Designing a nanobody against a heavy-metal-associated domain

The starting design is a 113-residue nanobody (VHH) that lies across a mostly helical face of its target, a heavy-metal-associated domain-containing protein from a Spirochaetales bacterium. All structures and binding effects here come from calculation, with none measured in a laboratory.

Target sequence: MAKVRSFYYLVDRLDCNIAADIRSALDTISGIESINMRLTENIIEVHSLRDVEEQLTIACIVAGTTLRTKVKKRDISV

Starting nanobody: EVQLVESGGGVVQPGGSLRLSCVASRIIFRLDWVAWYRQTPGNQRDWLATIWRNGKTAYADSVKGRFTVSRDNAKNTVYLQMNSLRPEDTALYYCRDFSNDYWGQGTLVTVSS

This is the structural model for those sequences.
Amino acid sequence: MAKVRSFYYLVDRLDCNIAADIRSALDTISGIESINMRLTENIIEVHSLRDVEEQLTIACIVAGTTLRTKVKKRDISV
Amino acid sequence: EVQLVESGGGVVQPGGSLRLSCVASRIIFRLDWVAWYRQTPGNQRDWLATIWRNGKTAYADSVKGRFTVSRDNAKNTVYLQMNSLRPEDTALYYCRDFSNDYWGQGTLVTVSS
């Protein structure tokens, strides 16, 4: 039985327009349970059955930003 | 069980053009987010271009200005127009549905003098 995992992605710039475009694209992907856009932190939090780093990298390019790296939860909440 | 079918590959001289097509095997299946990749022997598949249902696109630097991705939602078809082809564009070309992570079987493009 596959379990939903939490993935955290740091982006270069995440404003509400960029976030809306990326959310609209990710909403089409099967296996994503939820998406949390942390605008002030430039973090996209995804709860999903699998890592979507490749899809998110491309979505960021389409939306006009850049995915920098995947991060761990502890790196965000310091 | 949706299958993607690529077509339009073939042999072309350098500087030539080809248009590839990608269609889902079931007409009711919608292609919301499609990407084109290519692969040469011994290498990973390289991302080339993507198109969203709303028509927004992005391209890899290696193909910007030469390749254009487009879609016809009425025909549930995505296209890759390839212009100014070079021998290094010789590869097996795949379309991929990002929504359900389906791949086509590929169409071969050979660019040779």
């Amino acid at each position: 039985m596959a379990k939903v995992r939490s993935f955290y992605y740091l982006v270069d710039r995440l404003d509400c327009n960029i976030a809306a475009d990326i959310r609209s694209a990710l909403d089409t992907i099967s296996g994503i349970e939820s998406i949390n856009m942390r605008l002030t932190e430039n973090i996209i939090e995804v709860h999903s059955l699998r890592d979507v780093e490749e899809q998110l990298t491309i979505a960021c390019i389409v939306a006009g930003t850049t995915l920098r790296t995947k991060v761990k939860k502890r790196d965000i909440s310091v | 069980e949706v299958q993607l079918v690529e077509s339009g590959g073939g042999v072309v001289q350098p500087g030539g053009s080809l248009r590839l097509s990608c269609v889902a095997s079931r007409i009711i299946f919608r292609l919301d987010w499609v990407a084109w990749y290519r692969q040469t022997p011994g290498n990973q598949r390289d991302w080339l271009a993507t198109i969203w249902r709303n028509g927004k696109t992005a391209y890899a630097d290696s193909v910007k200005g030469r390749f254009t991705v487009s879609r016809d939602n009425a025909k549930n078809t995505v296209y890759l127009q390839m212009n100014s082809l070079r021998p290094e564009d010789t590869a097996l070309y795949y379309c991929r549905d990002f929504s359900n992570d389906y791949w086509g079987q590929g169409t071969l493009v050979t660019v040779s003098s």

Residues are numbered sequentially along each chain, without an antibody numbering scheme. The binder's Trp33, Trp47, Trp52 and Phe98 cover a largely hydrophobic patch that includes the target's Ala25, Ile29, Ile58, Ala59, Ile61 and Val62. Around it, the binder's Lys56 forms a salt bridge with target Asp21, its Tyr37 and Arg96 engage target Glu54, and its Ser99 hydrogen-bonds to target Thr28 and Ser30. Every mutation is in the binder, and each mutant is built from and compared with the best design so far, called the reference.

1. Does Asp32→Tyr render the binder less effective at binding the target? Prediction: no, about equally effective. This CDR1 position rests against the target's Thr28 with either side chain, and the aromatic ring finds no additional partner. The starting design remains the reference.

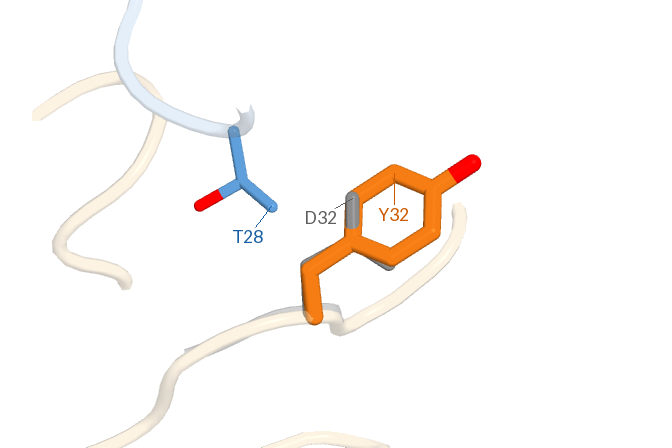
Asp32→Tyr beside the target's Thr28, with the old side chain in gray, the new one in orange and target residues in blue. The close-ups each come from a single predicted structure, whose polar contacts are dashed; the text follows the consensus of the predictions, so the two can differ.

2. With Asp32→Leu, Trp33→Phe, Trp52→Leu and Phe98→Leu, does the binder still hold onto the target as well as before? Prediction: yes, and even better. Leu32 keeps the contact with target Thr28, and Leu98 those with target Gln55 and Ile58. Phe33 gives up target Gln55, while Leu52 gives up target Asp21 and Ala59 but retains Ala25 and Val62. The binder's Thr50 now reaches target Val62, and its Ser99 nestles against target Thr28. Smaller hydrophobic side chains may let the surfaces settle together, though no single mutation can take the credit. This mutant becomes the reference.

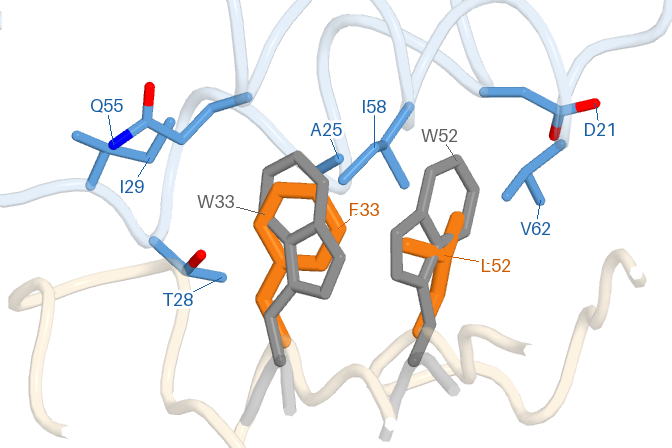
Trp33→Phe and Trp52→Leu among the target's Asp21, Ala25, Thr28, Ile29, Gln55, Ile58 and Val62.

3. If the reference acquires Phe33→Ile, Leu52→Met, Lys56→Tyr and Ser99→Leu, which direction would binding move? Prediction: sharply downward, most likely. No reliable bound arrangement emerges, so the new contacts are unknown. Tyrosine cannot reproduce Lys56's salt bridge to target Asp21, and leucine lacks the hydroxyl Ser99 offers target Thr28. Either loss could matter, as could the two hydrophobic substitutions.

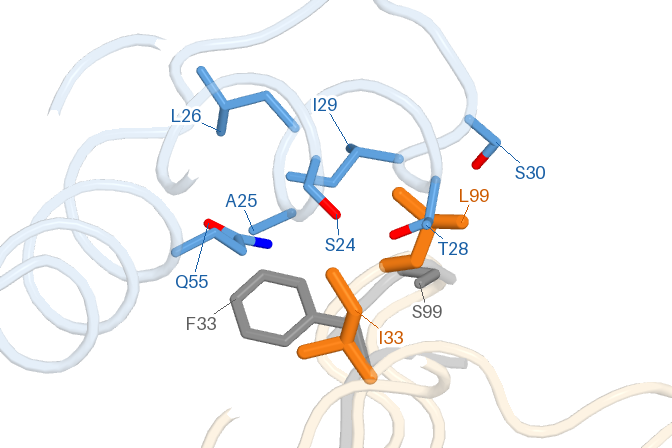
Ser99→Leu and Phe33→Ile, laid onto the earlier design's pose, near the target's Ala25, Thr28, Ile29, Ser30 and Gln55.

4. Would Phe33→Tyr, Lys56→Asn, Ser99→Tyr and Asp101→Asn strengthen how the binder grips the target? Prediction: no, they greatly weaken the grip. The model cannot place this mutant with confidence. Asp101 only grazes the target in the reference, so the likelier causes are the lost charge at position 56, a bulky ring replacing the snug Ser99, or a hydroxyl brought to the hydrophobic patch at position 33.

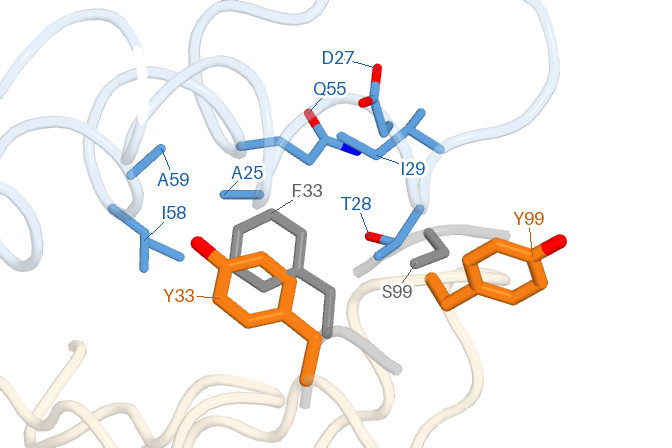
Phe33→Tyr and Ser99→Tyr with the target's Ala25, Thr28, Ile29, Gln55, Ile58 and Ala59.

5. Is the Leu98→Ile mutant a weaker or stronger partner for the target? Prediction: weaker, it appears. Leu98, in CDR3, lies against the target's Gln55 and Ile58, whereas isoleucine reaches only Gln55. The two side chains are the same size, but isoleucine branches nearer the backbone, which probably suits this spot less well. Leucine stays.

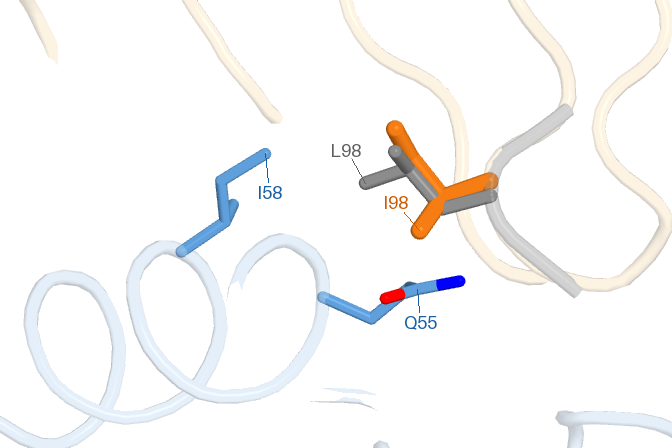
Leu98→Ile next to the target's Gln55 and Ile58.

6. Do Thr57→Val, Ala58→Arg, Arg96→Pro and Ser99→Thr render the binder less effective at binding the target? Prediction: yes, far less effective. No dependable model of the complex results. Proline removes Arg96's salt bridge to target Glu54 and may distort the base of CDR3. Arginine also puts a long, charged side chain where Ala58 meets target Ile61 and Val62. In such company, the milder changes at positions 57 and 99 cannot be judged.

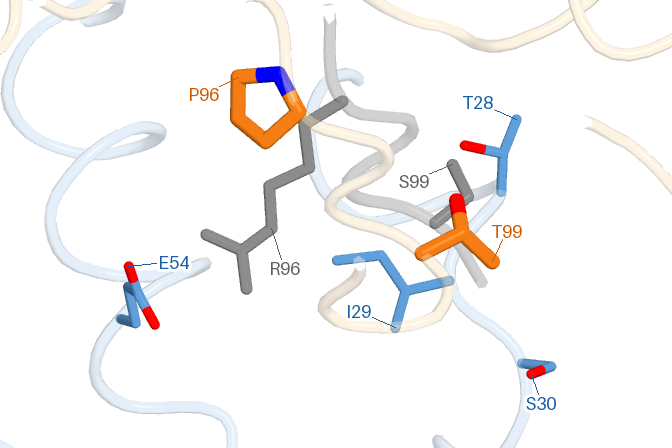
Ser99→Thr and Arg96→Pro with the target's Thr28, Ile29, Ser30 and Glu54.

7. Does the Leu32→Arg mutant still hold onto the target as well as before? Prediction: yes, about as well. Arginine leans on the target's Thr28 as leucine does, without forming a salt bridge. Together with the earlier tyrosine result, this suggests that position 32 tolerates very different chemistry. The reference keeps Leu32.

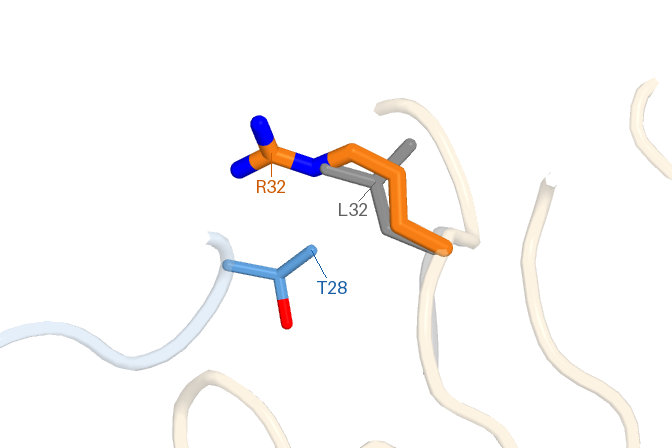
Leu32→Arg beside the target's Thr28.

8. Suppose the reference acquires Leu98→Tyr: which way would binding move? Prediction: downward, most likely. Tyrosine preserves the contacts with target Gln55 and Ile58. The binder's Phe33 even gains target Gln55, and its Asn54 hydrogen-bonds to target Asp21. The contacts therefore do not explain the decline, although a larger, more polar side chain may fit less comfortably. Leu98 is retained.

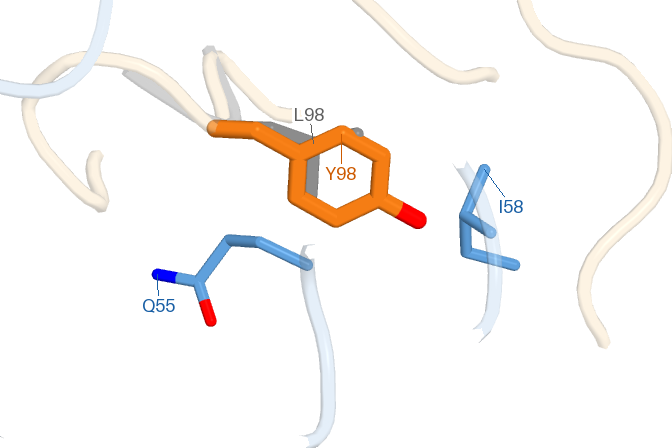
Leu98→Tyr next to the target's Gln55 and Ile58.

9. Would Ala58→Gly strengthen how the binder grips the target? Prediction: yes, it strengthens binding. Alanine at this CDR2 position presses on the target's Ile61 and Val62, while glycine merely brushes Val62. Elsewhere, the binder's Arg53 gains a salt bridge to target Asp27, its Leu52 reaches target Asp21, and its Phe33 trades target Ile58 and Ala59 for Gln55. Removing the methyl group may allow CDR2 to shift into a better position. This mutant becomes the reference.

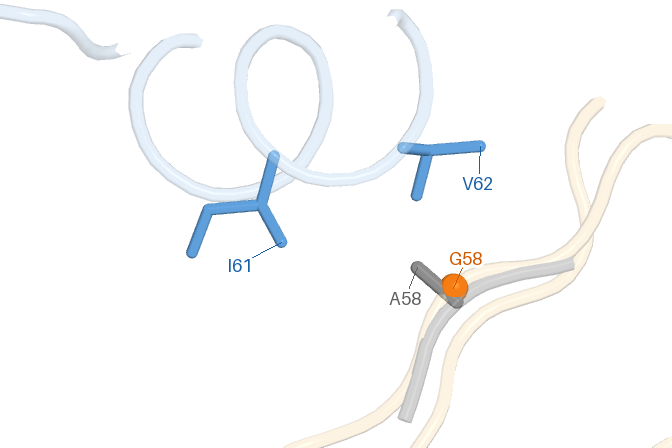
Ala58→Gly facing the target's Ile61 and Val62.

10. Is the mutant carrying Leu32→Phe, Phe33→Tyr, Thr50→Ile and Leu98→Phe a weaker or stronger partner for the target? Prediction: much weaker, it appears. Phe32 and Phe98 keep their predecessors' partners, Tyr33 hydrogen-bonds to the backbone of target Gln55, and Ile50 holds target Ile58 but loses Val62. The binder also loses the Arg53 salt bridge to target Asp27 and the Asn54 hydrogen bond to target Asp21. The combined bulk may push CDR2 off these polar partners.

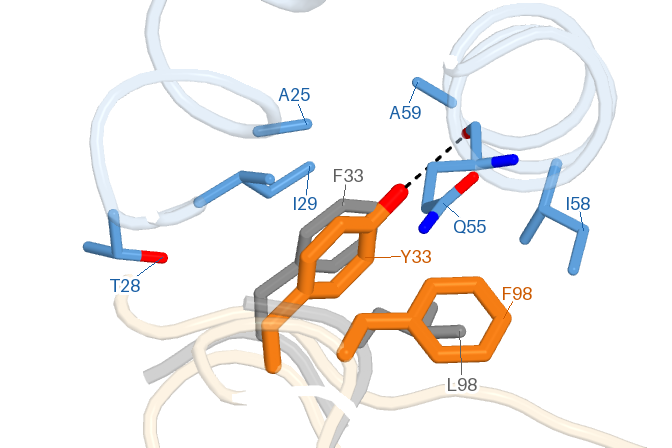
Phe33→Tyr and Leu98→Phe among the target's Ala25, Thr28, Ile29, Gln55, Ile58 and Ala59.

11. Do Leu32→Glu, Phe33→Val, Asn54→Gly and Asn100→Asp render the binder less effective at binding the target? Prediction: yes, less effective. Glu32 still meets target Thr28, and Asp100 gains a hydrogen bond to target Ser30. However, Val33 only skims the surface where phenylalanine covers target Ala25, Ile29 and Gln55. Gly54 drops the hydrogen bonds to target Asp21 and Ser24, and the binder's Arg53 parts from target Asp27. These losses plausibly outweigh the one new bond.

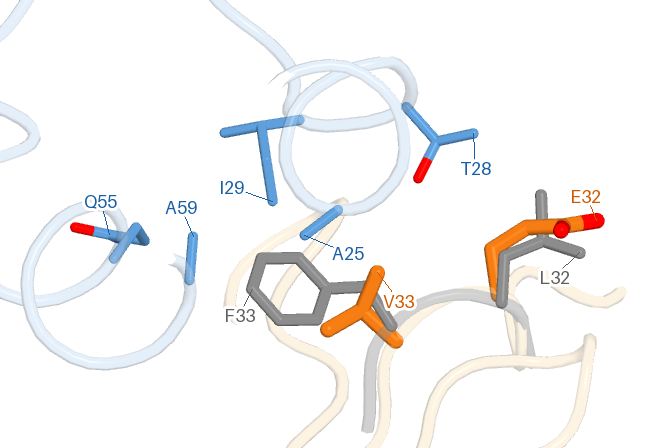
Phe33→Val and Leu32→Glu with the target's Ala25, Thr28, Ile29, Gln55 and Ala59.

12. With Leu32→Thr, Phe33→Ile, Thr50→Ile and Leu52→Asp, does the binder still hold onto the target as well as before? Prediction: no, it holds on far less well. Its position on the target is left uncertain. Leu52 lies against target Asp21 and Val62, so an aspartate there would face both a like charge and a nonpolar surface. That is a reasonable suspect, but the loss of the Phe33 ring and the other mutations may contribute.

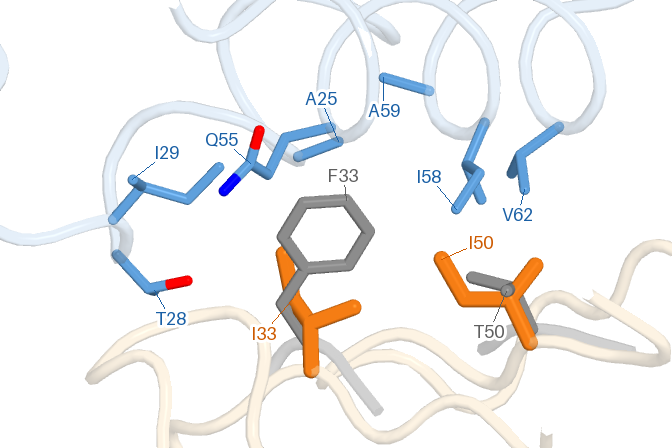
Phe33→Ile and Thr50→Ile among the target's Ala25, Thr28, Ile29, Gln55, Ile58, Ala59 and Val62.

13. If the reference acquires Gly58→Lys, which direction would binding move? Prediction: downward, most likely. Lysine reaches target Ile61 and Val62, and the binder's Phe33 regains target Ala59. But two framework contacts disappear, Tyr37 with target Glu54 and Trp47 with target Ile58, as does a backbone hydrogen bond from the binder's Ser99 to target Arg50. The long side chain may act as a wedge. Glycine stays.

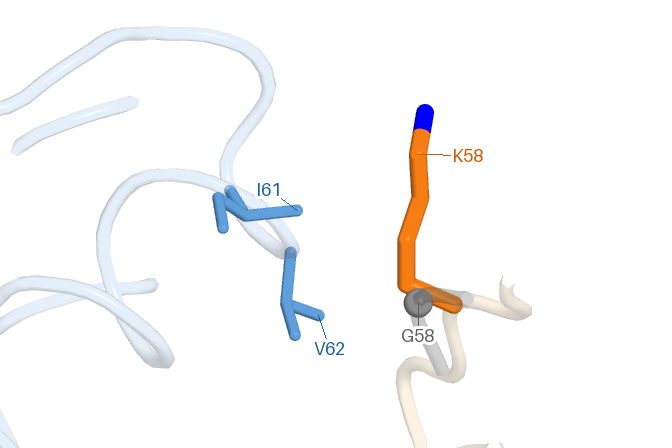
Gly58→Lys facing the target's Ile61 and Val62.

14. Would Leu98→Pro strengthen how the binder grips the target? Prediction: no, it weakens the grip severely. This one mutation leaves the binder without a credible docked position. Proline lacks leucine's reach toward target Gln55 and Ile58, and its ring constrains the backbone, which may disturb the hydrogen bonds of the neighboring Ser99.

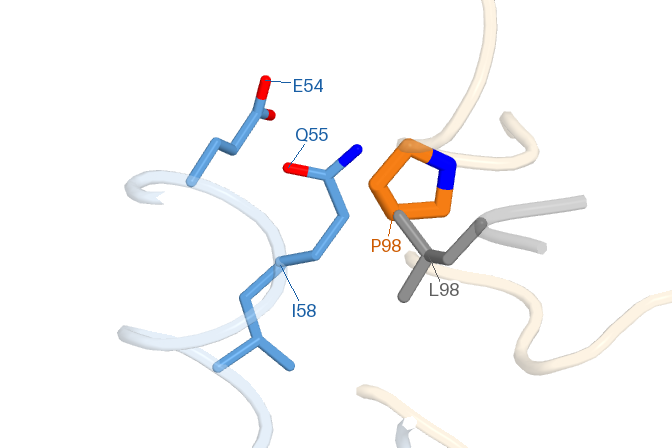
Leu98→Pro near the target's Glu54, Gln55 and Ile58.

15. Is the Gly58→Asp mutant a weaker or stronger partner for the target? Prediction: weaker, it appears. Aspartate sits against target Val62, but the binder again loses the contacts of Tyr37 with target Glu54 and Trp47 with target Ile58. Its Ser99 also drops a backbone hydrogen bond to target Ser30. Since both charges fare poorly and even alanine trails glycine, the simplest inference is a lack of room.

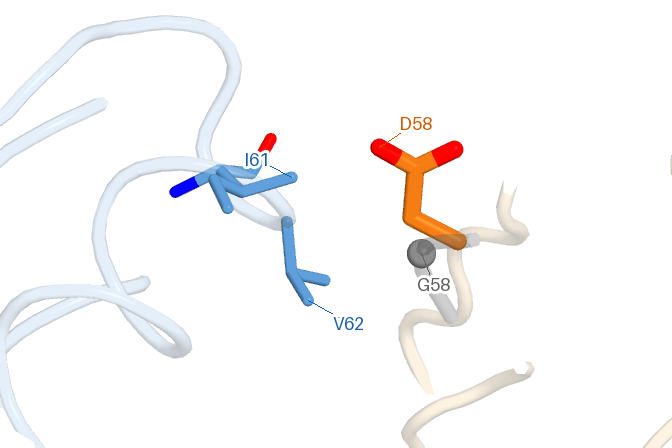
Gly58→Asp facing the target's Ile61 and Val62.

16. Do Arg53→Lys, Asn54→Leu, Leu98→Phe and Ser99→Asp render the binder less effective at binding the target? Prediction: yes, far less effective. Lys53 keeps the positive charge but not the salt bridge to target Asp27, and Leu54 loses the hydrogen bonds to target Asp21 and Ser24. Phe98 retains leucine's partners, while Asp99 preserves only part of serine's network with target Thr28 and Ser30. Thinning the polar contacts of two loops at once probably accounts for the drop.

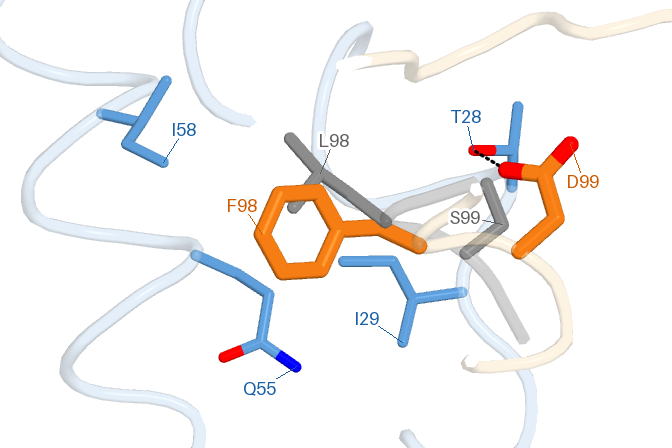
Ser99→Asp and Leu98→Phe with the target's Thr28, Ile29, Gln55 and Ile58.

The best design overall is mutant 9, which carries Asp32→Leu, Trp33→Phe, Trp52→Leu, Ala58→Gly and Phe98→Leu. It is predicted to bind far better than the starting design, and its interface is modelled with confidence.

Final nanobody: EVQLVESGGGVVQPGGSLRLSCVASRIIFRLLFVAWYRQTPGNQRDWLATILRNGKTGYADSVKGRFTVSRDNAKNTVYLQMNSLRPEDTALYYCRDLSNDYWGQGTLVTVSS

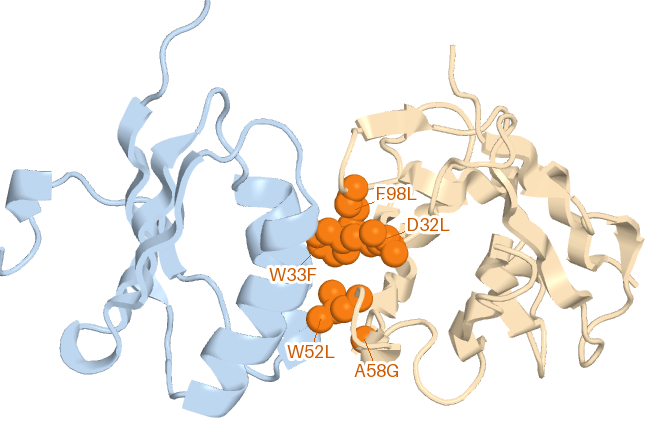
The whole final complex, with the target in pale blue, the binder in pale orange and the side chains that differ from the start as orange spheres.

What does this target want from a binder? The predictions favor moderately sized hydrophobic side chains over its nonpolar patch: Phe33 on target Ala25 and Ile29, Leu52 on target Val62, and Leu98 on target Ile58, supported by the binder's Trp47 and Thr50. Leu98 outperforms isoleucine, tyrosine and proline in single mutants. Binder position 58 does best as glycine, while position 32 appears permissive.

Around that patch, the predictions favor keeping polar partners for the target's acidic residues: the binder's Lys56 and Asn54 for Asp21, Arg53 for Asp27, and Arg96 and Tyr37 for Glu54. They also favor the small, hydrogen-bonding Ser99 against target Thr28 and Ser30. Support for these polar positions comes from modelled contacts and combined mutants, since none is changed alone. The changes to avoid, by these calculations, are proline at position 98, bulk or charge at position 58, and combinations that crowd the patch or strip away its polar rim.